Designing a minibinder against a Maritimibacter transferrin-binding protein B barrel domain

The target is a transferrin-binding protein B C-lobe/N-lobe beta barrel domain-containing protein from Maritimibacter, possibly shown as a single domain: MNTKPMLRAGLTLCAAFVLSGCLKGTGLQGSLAEVVYDSITEVGEFENETTTMPTSGTASYTGSALIQMADSATDANQRVMAGEATLDARFSAAGGAVSGSLQNFVGAKDVDMQAFNAAIYTGTVADIETQLADFSPVDGTIDVTADTSTGERFTVGFSGTLTQDGDTIEVGGTGAGQFVGADADGVKVYGGTTLNGFGTQSTLSENGSAQEGQIYINATK

The starting design is a 66-residue minibinder: MSKVKSTKIVTIKVRGKDVPVKLELSEDGLILTITIVDKGASMAIPPVFANPQVIKFILDQMLDMV

Folding the sequences together gives this model.
């Protein structure tokens, strides 16, 4: 009698612990939500300042990466992948040479983009945590490389393969990068498959089929 | 853009300077036109791309061209 209720309670606690271990990504996604919030907010603040560039030395930048994609760029529901960005810059009188990677992605299909974008751009950390709550781990990394910038601007190359639940996502093509703020305190990158007139030509595919979407990186030193 | 459903003028800070921006949504809701008011430079995008990061990125590039 008591052993059955306690066994169920114990199994429930063990399942909750295992799910909390599996949802550790959700707790880490809560930490990821804080990284997304902070990186976008801080880069946004640096964008409001005059940018100045170091002429020597190096810097390391950490922040977030967001990828969204669907059969059509205007689909109300898209695949979203959120992860971490690690970029390194080497500065010279000519500008900054950037390289790094995007990693530790979590993702979901059929994400409501209106709600997701509202959380990202007008919400709190808790709103972002809610959006990421059902995201699952994505395997793989994306390499980011760039030529030495001209002033604060540079062209970025993407290259990598991500996998999730038997889906293969290839990421490639180009994006536009920019140092922001005093002493290049931040960096932002965007790439789009459909952004008209912006010079980016990112490529996204799902299981060999071309997708439309965007890549966002926000990082600070 | 011959038919406009709505128009809004906002001020957006770019490179530490206030930039007056006109946002025009087409009647069918499929095109958002972004214009730097005092420069006349403009760009048209689908509204789903009109988040703050994209708009600031676009404005920054447009200011370099004028």
């Amino acid at each position: 009698m008591n052993t059955k209720p306690m066994l169920r309670a114990g199994l429930t606690l063990c399942a909750a612990f295992v799910l909390s271990g599996c949802l550790k990504g959700t707790g880490l996604q809560g930490s990821l939500a804080e990284v997304v919030y902070d990186s976008i907010t801080e880069v946004g603040e640096f964008e409001n300042e005059t940018t100045t560039m170091p002429t020597s030395g190096t810097a390391s930048y950490t922040g977030s990466a967001l990828i969204q994609m669907a059969d059509s760029a205007t689909d109300a529901n898209q695949r979203v992948m959120a992860g971490e960005a690690t970029l390194d810059a080497r500065f010279s009188a000519a500008g900054g040479a950037v390289s790094g990677s995007l990693q530790n992605f979590v993702g979901a299909k059929d994400v409501d983009m209106q709600a997701f974008n509202a959380a990202i751009y007008t919400g709190t950390v808790a709103d972002i945590e809610t959006q990421l709550a059902d995201f699952s781990p994505v395997d793989g990394t994306i390499d980011v490389t760039a030529d030495t910038s001209t002033g604060e601007r540079f062209t970025v190359g993407f290259s990598g393969t991500l996998t999730q639940d038997g889906d293969t996502i290839e990421v490639g093509g180009t994006g536009a990068g920019q140092f922001v703020g005093a002493d290049a305190d931040g960096v932002k990158v965007y790439g789009g498959t459909t952004l008209n007139g912006f010079g980016t030509q990112s490529t996204l595919s799902e299981n060999g089929s071309a997708q439309e979407g965007q890549i966002y990186i926000n990082a600070t030193k | 853009m011959s038919k406009v459903k709505s128009t809004k003028i906002v001020t957006i800070k770019v490179r530490g300077k206030d930039v007056p921006v006109k946002l025009e949504l087409s009647e069918d809701g499929l095109i958002l036109t972004i214009t730097i008011v005092d420069k006349g430079a403009s760009m048209a995008i689908p509204p789903v791309f009109a988040n703050p990061q994209v708009i600031k990125f676009i404005l920054d590039q447009m200011l370099d061209m004028v």

The site combines strands, helices and loops of the target. The binder's helix lays Pro52 and Gln53 against target Tyr121, Phe57 against target Ala176 and Tyr190, and Ile58 against target Phe198, while Asp60 and Asp64 form salt bridges with target Arg153. In the binder loop before this helix, Phe49 meets target Ala73, Thr194 and Gln214.

Every structure and every effect on binding described here comes from computation, not experiment. Each design is made from the current lead, the best sequence so far, and compared with it.

1. Changing proline 52 to leucine is predicted to be damaging, so the starting design remains the lead. Pro52 rests against target Tyr121 at the start of the binder's helix, whereas the variant cannot be placed reliably on the target. Proline may suit this spot because it both fixes the backbone and stacks well on aromatic rings.

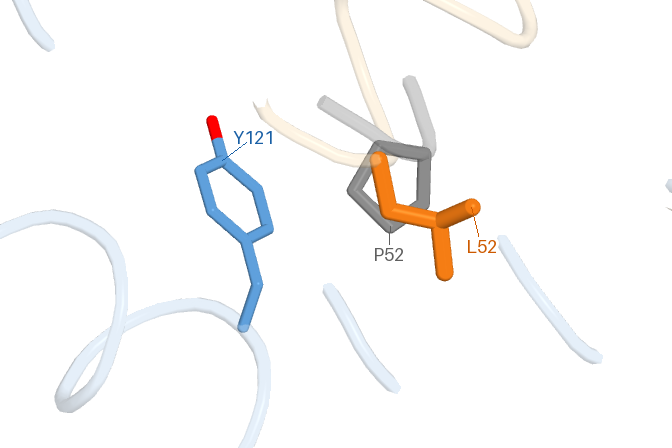
Proline 52 to leucine beside target Tyr121, with the old side chain in gray, the new one in orange and target residues in blue. These views use one predicted model apiece and draw its polar contacts as dashes; the text follows the consensus of the predictions, so the two can differ.

2. With lysine 13 to asparagine and isoleucine 45 to tryptophan, the design comes out far behind in the prediction and is dropped. Both are strand positions: Lys13 lies against target Asn48, while Ile45 has no consistent partner. The variant has no dependable modelled position, and the loss cannot be assigned to either the shorter side chain or the bulkier one.

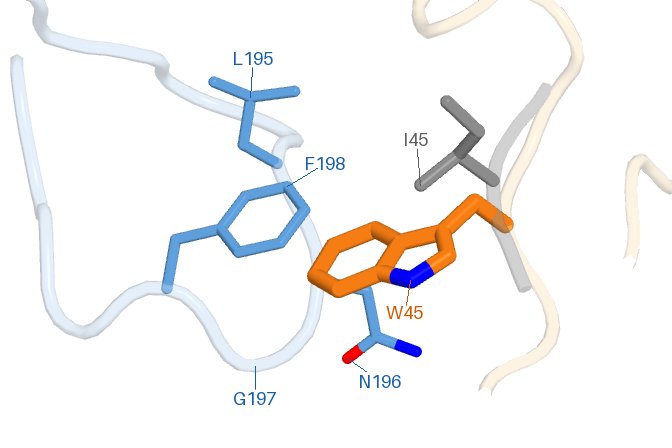
Isoleucine 45 to tryptophan, overlaid on the earlier pose, with target Leu195, Asn196, Gly197 and Phe198.

3. The substitution of glutamine 53 to alanine is strongly disfavored by the calculation and is not kept. From the helix, Gln53 lies against target Tyr121 and hydrogen bonds to it and to target Asn218. Alanine's side chain can form neither bond, which probably explains why the variant's placement becomes uncertain.

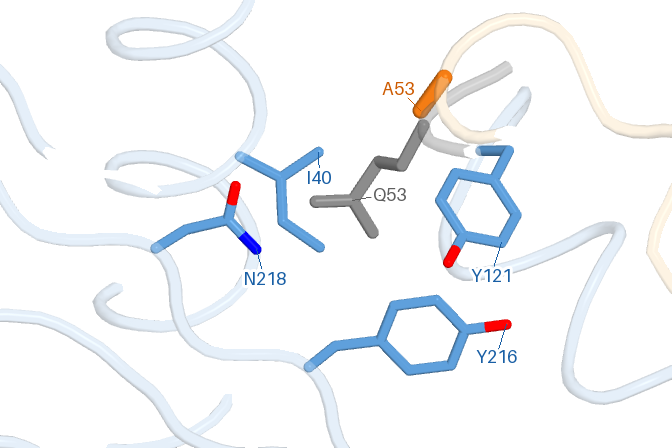
Glutamine 53 to alanine, overlaid on the earlier pose, with target Ile40, Tyr121, Tyr216 and Asn218.

4. On changing proline 46 to aspartate, predicted binding is greatly reduced, so proline stays. Pro46 ends a strand and only grazes target Thr74, yet the variant finds no reliable docking position. So slight a contact does not explain the loss; reduced backbone rigidity or the new charge may be responsible.

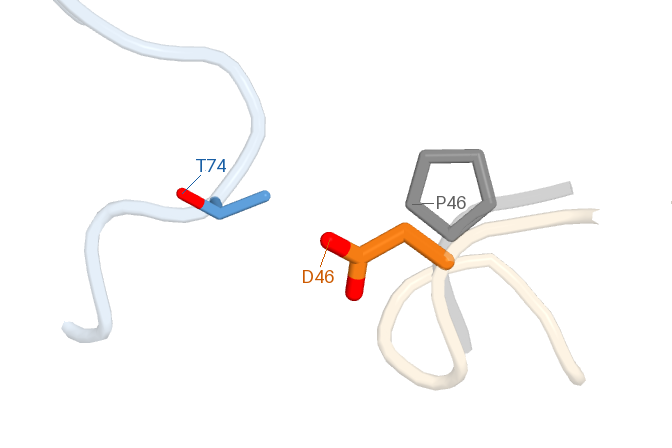
Proline 46 to aspartate beside target Thr74.

5. The design carrying proline 47 to tyrosine is expected to be a stronger binder and becomes the current lead. Neither residue makes lasting contact with the target from this loop position, but neighboring Val48 now reaches target Met113. The benefit may be indirect, with the loop settling differently once this proline is gone.

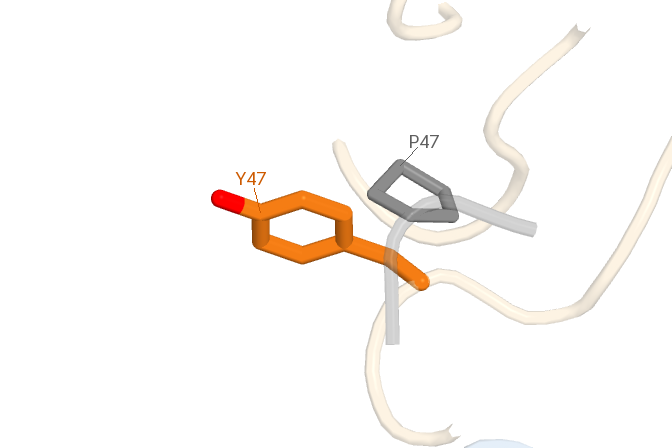
Proline 47 to tyrosine, with no target residue near enough to be drawn.

6. Changing glutamine 61 to valine leaves predicted binding essentially unchanged, and the lead keeps glutamine. Both side chains lean from the helix onto target Phe198, which suggests that this contact does not require an amide.

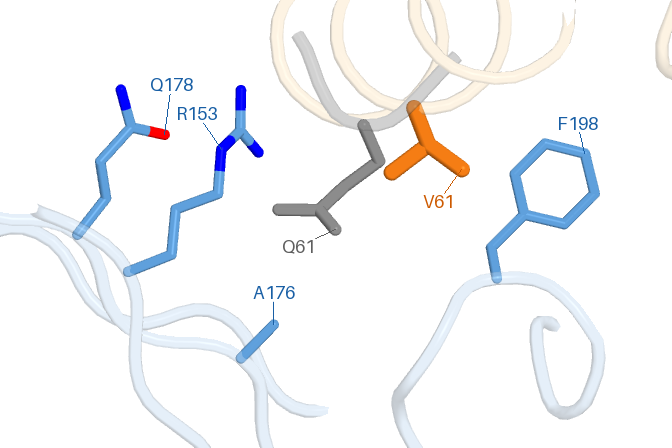
Glutamine 61 to valine with target Arg153, Ala176, Gln178 and Phe198.

7. Together, proline 52 to leucine and phenylalanine 57 to alanine are predicted to be very damaging, and both are discarded. In the lead, Pro52 meets target Tyr121 and Phe57 covers target Ala176 and Tyr190; the variant cannot be positioned with confidence. Removing the ring plausibly uncovers a hydrophobic patch, but Leu52 is already unfavorable alone, so the cost of Ala57 is unknown.

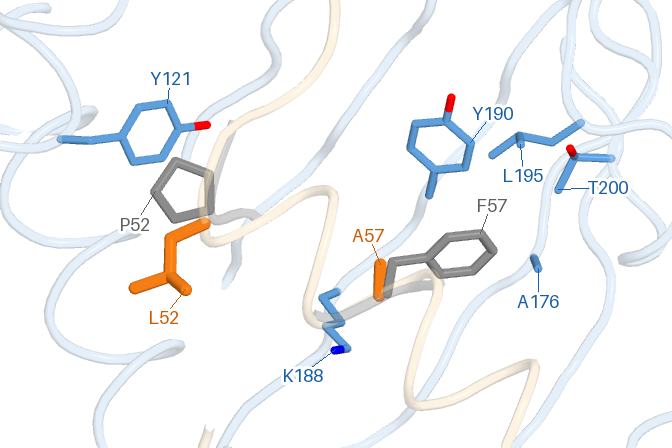
Phenylalanine 57 to alanine and proline 52 to leucine, overlaid on the earlier pose, with target residues including Tyr121, Ala176 and Tyr190.

8. The substitution of valine 48 to proline is favored by the calculation and joins Tyr47 in the current lead. Val48 touches only target Met113. Pro48 keeps that contact, adds target Thr74 and Asp75, and makes a backbone hydrogen bond to target Gln68. The binder shifts, bringing Pro46 against target Thr74, Phe49 against target Glu212 and Val54 against target Tyr216. Proline probably holds the binder's loop in a shape that complements the target loop opposite.

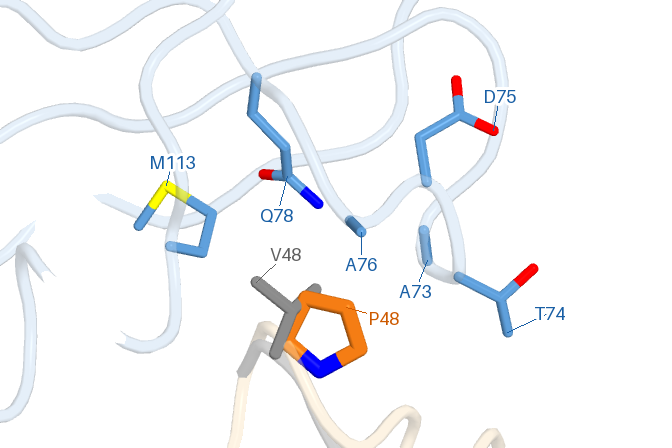
Valine 48 to proline, with the old binder overlaid on the new pose, near target Thr74, Asp75, Gln78 and Met113.

9. Changing lysine 8 to threonine is predicted to be tolerated without real gain, and the lead stands. Neither residue engages the target steadily from the first strand. As the binder shifts, Ile45 gains target Phe198, and Pro46 and Phe49 gain target Asn196. Meanwhile Phe49 loses target Thr194, and Phe57 and Ile58 lose target Leu195. These exchanges may roughly cancel.

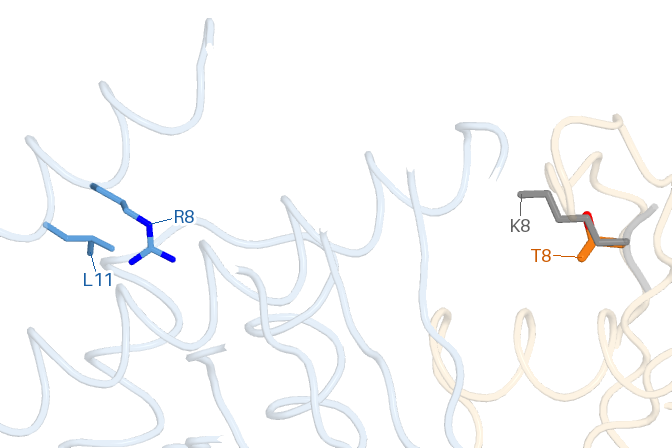
Lysine 8 to threonine with target Arg8 and Leu11.

10. Combining lysine 8 to valine with proline 46 to valine gives a design that is expected to be a weaker binder, and it is set aside. Val8 picks up target Leu11, outside the main site, and Val46 keeps proline's contacts with target Ala73 and Thr74. The binder moves, however, and despite some gains elsewhere, Pro48 loses target Gln68 and Met113. A need for rigidity at position 46 would fit design 4 as well, though neither substitution is isolated here.

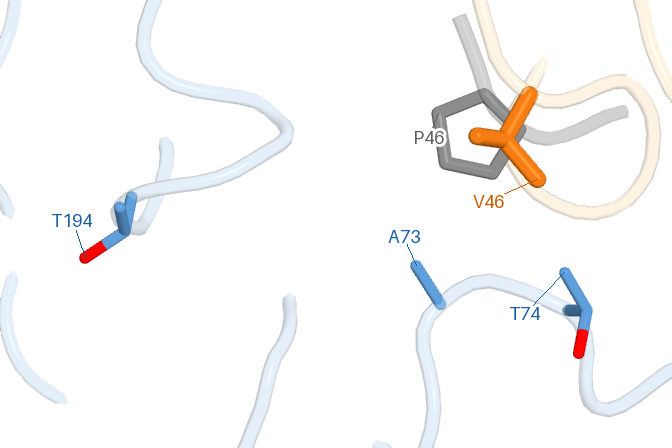
Proline 46 to valine with target Ala73, Thr74 and Thr194.

11. With phenylalanine 49 to tryptophan, the design comes out about level in the prediction, so phenylalanine stays. The larger ring retains target Ala73, Glu212, Gly213 and Gln214 but loses target Thr194, and the backbone hydrogen bond to target Gln214 survives. Ala50 gains a backbone hydrogen bond to target Asn117, while the helix gives up contacts with target Leu195 and Phe198. Either aromatic ring appears to fit.

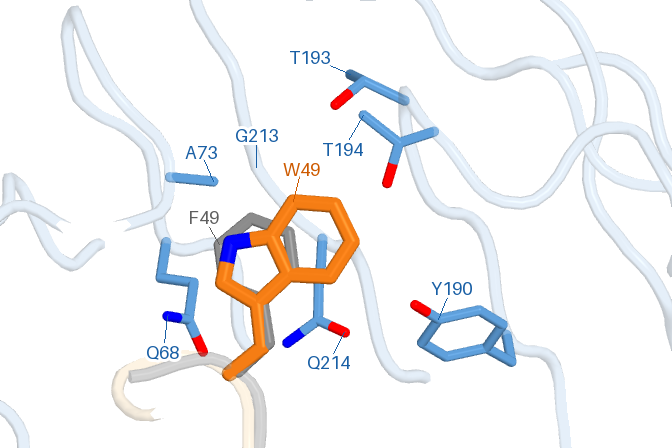
Phenylalanine 49 to tryptophan with target residues including Ala73, Thr194, Gly213 and Gln214.

12. The pair methionine 43 to leucine and glutamine 61 to phenylalanine is neither favored nor disfavored by the calculation, and is not adopted. Strand position 43 and helix position 61 both stay against target Phe198, and Phe61 also reaches target Gly197. Extra hydrophobic surface here seems to offer little.

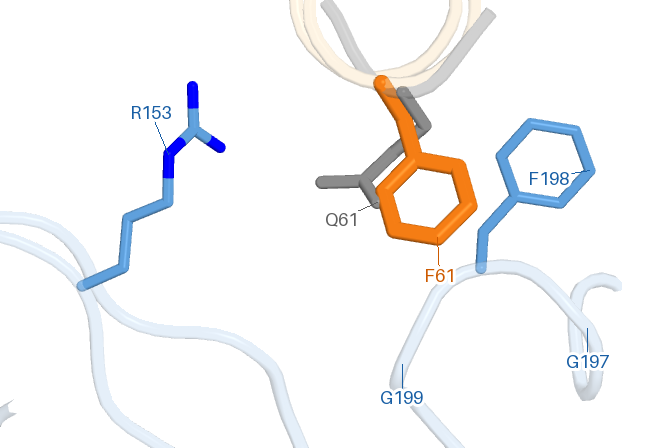
Glutamine 61 to phenylalanine with target Arg153, Gly197, Phe198 and Gly199.

13. When glutamine 53 to glutamate accompanies methionine 62 to phenylalanine, predicted binding is reduced, and the lead is retained. Glu53 preserves the hydrogen bonds to target Tyr121 and Asn218, while Phe62 only brushes target Phe198, against which methionine rested. The cost could come from partly burying a charge, from looser helix packing, or from both.

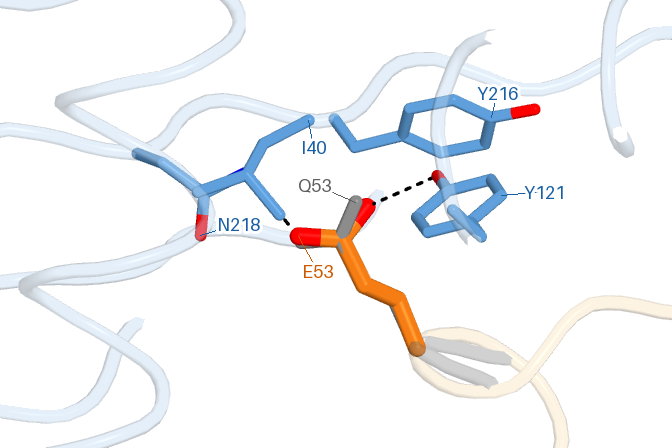
Glutamine 53 to glutamate with target Ile40, Tyr121, Tyr216 and Asn218.

14. With lysine 8 to glutamate and methionine 43 to glutamine, the design comes out ahead in the prediction, and both enter the current lead. Position 8 still has no regular partner, and Gln43 lies against target Phe198 as methionine did. The binder shifts so that Ile45 meets target Phe198, while target Gln78 contacts Phe49 and hydrogen bonds to the Pro48 backbone. In exchange, Pro46 loses target Thr74, and Pro48 loses target Gln68 and Met113. These trades do not clearly explain the gain, and neither substitution can take sole credit.

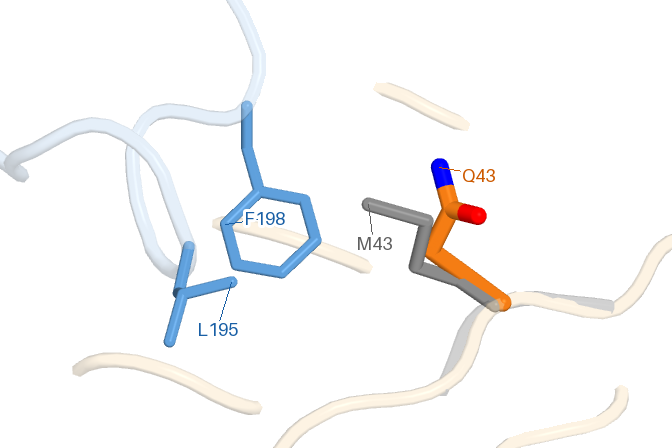
Methionine 43 to glutamine with target Leu195 and Phe198.

15. Pairing proline 52 to leucine with glutamine 53 to lysine is disfavored by the calculation, and neither is kept. Leu52 still touches target Tyr121, but Lys53 loses the hydrogen bonds to target Tyr121 and Asn218 and only skims target Ile40 and Gly44. The binder's loop also slips from target Gln78 back toward its previous partners. Losing the amide is a plausible cause, although Leu52 may contribute.

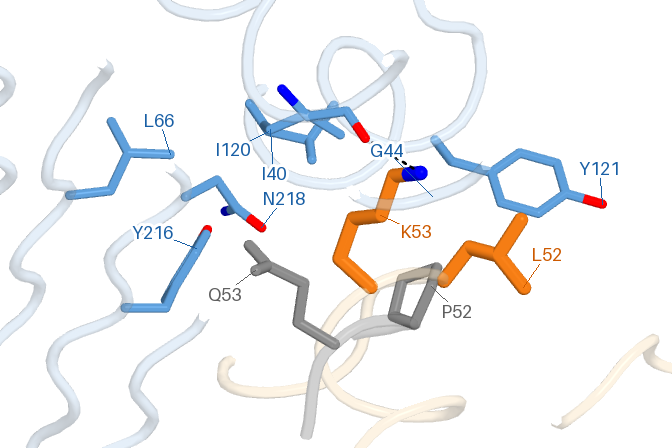
Glutamine 53 to lysine and proline 52 to leucine with target residues including Ile40, Gly44, Tyr121 and Asn218.

16. Changing proline 48 to glycine is predicted to be highly damaging, so proline remains. Pro48 nestles against target Thr74, Asp75 and Ala76 and hydrogen bonds to target Gln78, whereas glycine offers only a backbone hydrogen bond to target Gln68. Phe49 also loses target Gln78, and new contacts elsewhere, including Val10 with target Cys14, do not compensate. Glycine probably costs both packing surface and loop rigidity, consistent with proline's advantage over valine.

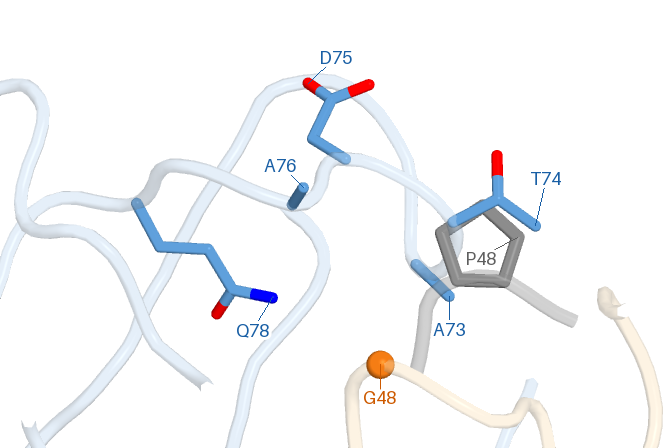
Proline 48 to glycine with target Ala73, Thr74, Asp75, Ala76 and Gln78.

The best design overall is design 14, which carries lysine 8 to glutamate, methionine 43 to glutamine, proline 47 to tyrosine and valine 48 to proline. It is expected to be a much stronger binder than the start, and its interface is modelled with confidence.

Its sequence is: MSKVKSTEIVTIKVRGKDVPVKLELSEDGLILTITIVDKGASQAIPYPFANPQVIKFILDQMLDMV

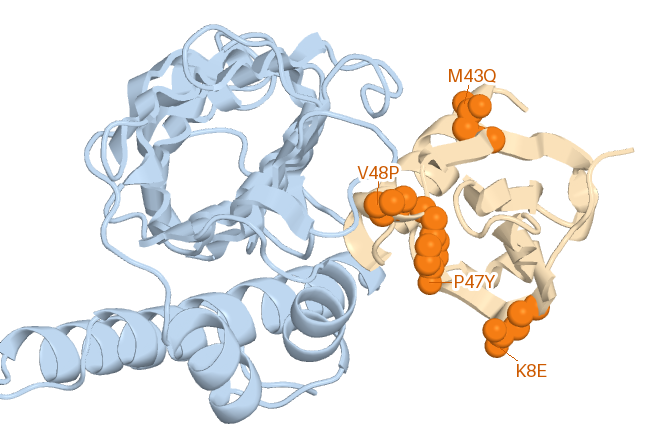
The final complex, with the target in pale blue, the binder in pale orange and side chains that differ from the start as orange spheres.

Against this target, the predictions favor a well-shaped loop followed by a helix that meets the target's aromatic residues. In and beside the binder's loop, they favor proline at 46 and 48, facing target residues 73 to 78, but tyrosine over proline at 47. Either phenylalanine or tryptophan serves at 49. On the helix, they favor Pro52 against target Tyr121 and a neutral amide at 53 that hydrogen bonds to target Tyr121 and Asn218.

The best model also places hydrophobic Val54, Phe57 and Ile58 on the patch around target Tyr190 and Phe198, with salt bridges from Asp60 and Asp64 to target Arg153 and from Lys56 to target Glu47, though none of these is tested alone. Glu8 and Gln43 are favored as a pair, and position 61 accepts hydrophobic side chains without evident gain. The predictions argue against glycine at 48, aspartate at 46, leucine at 52 and alanine at 53 and, less certainly, against a charge at 53 or removal of the ring at 57.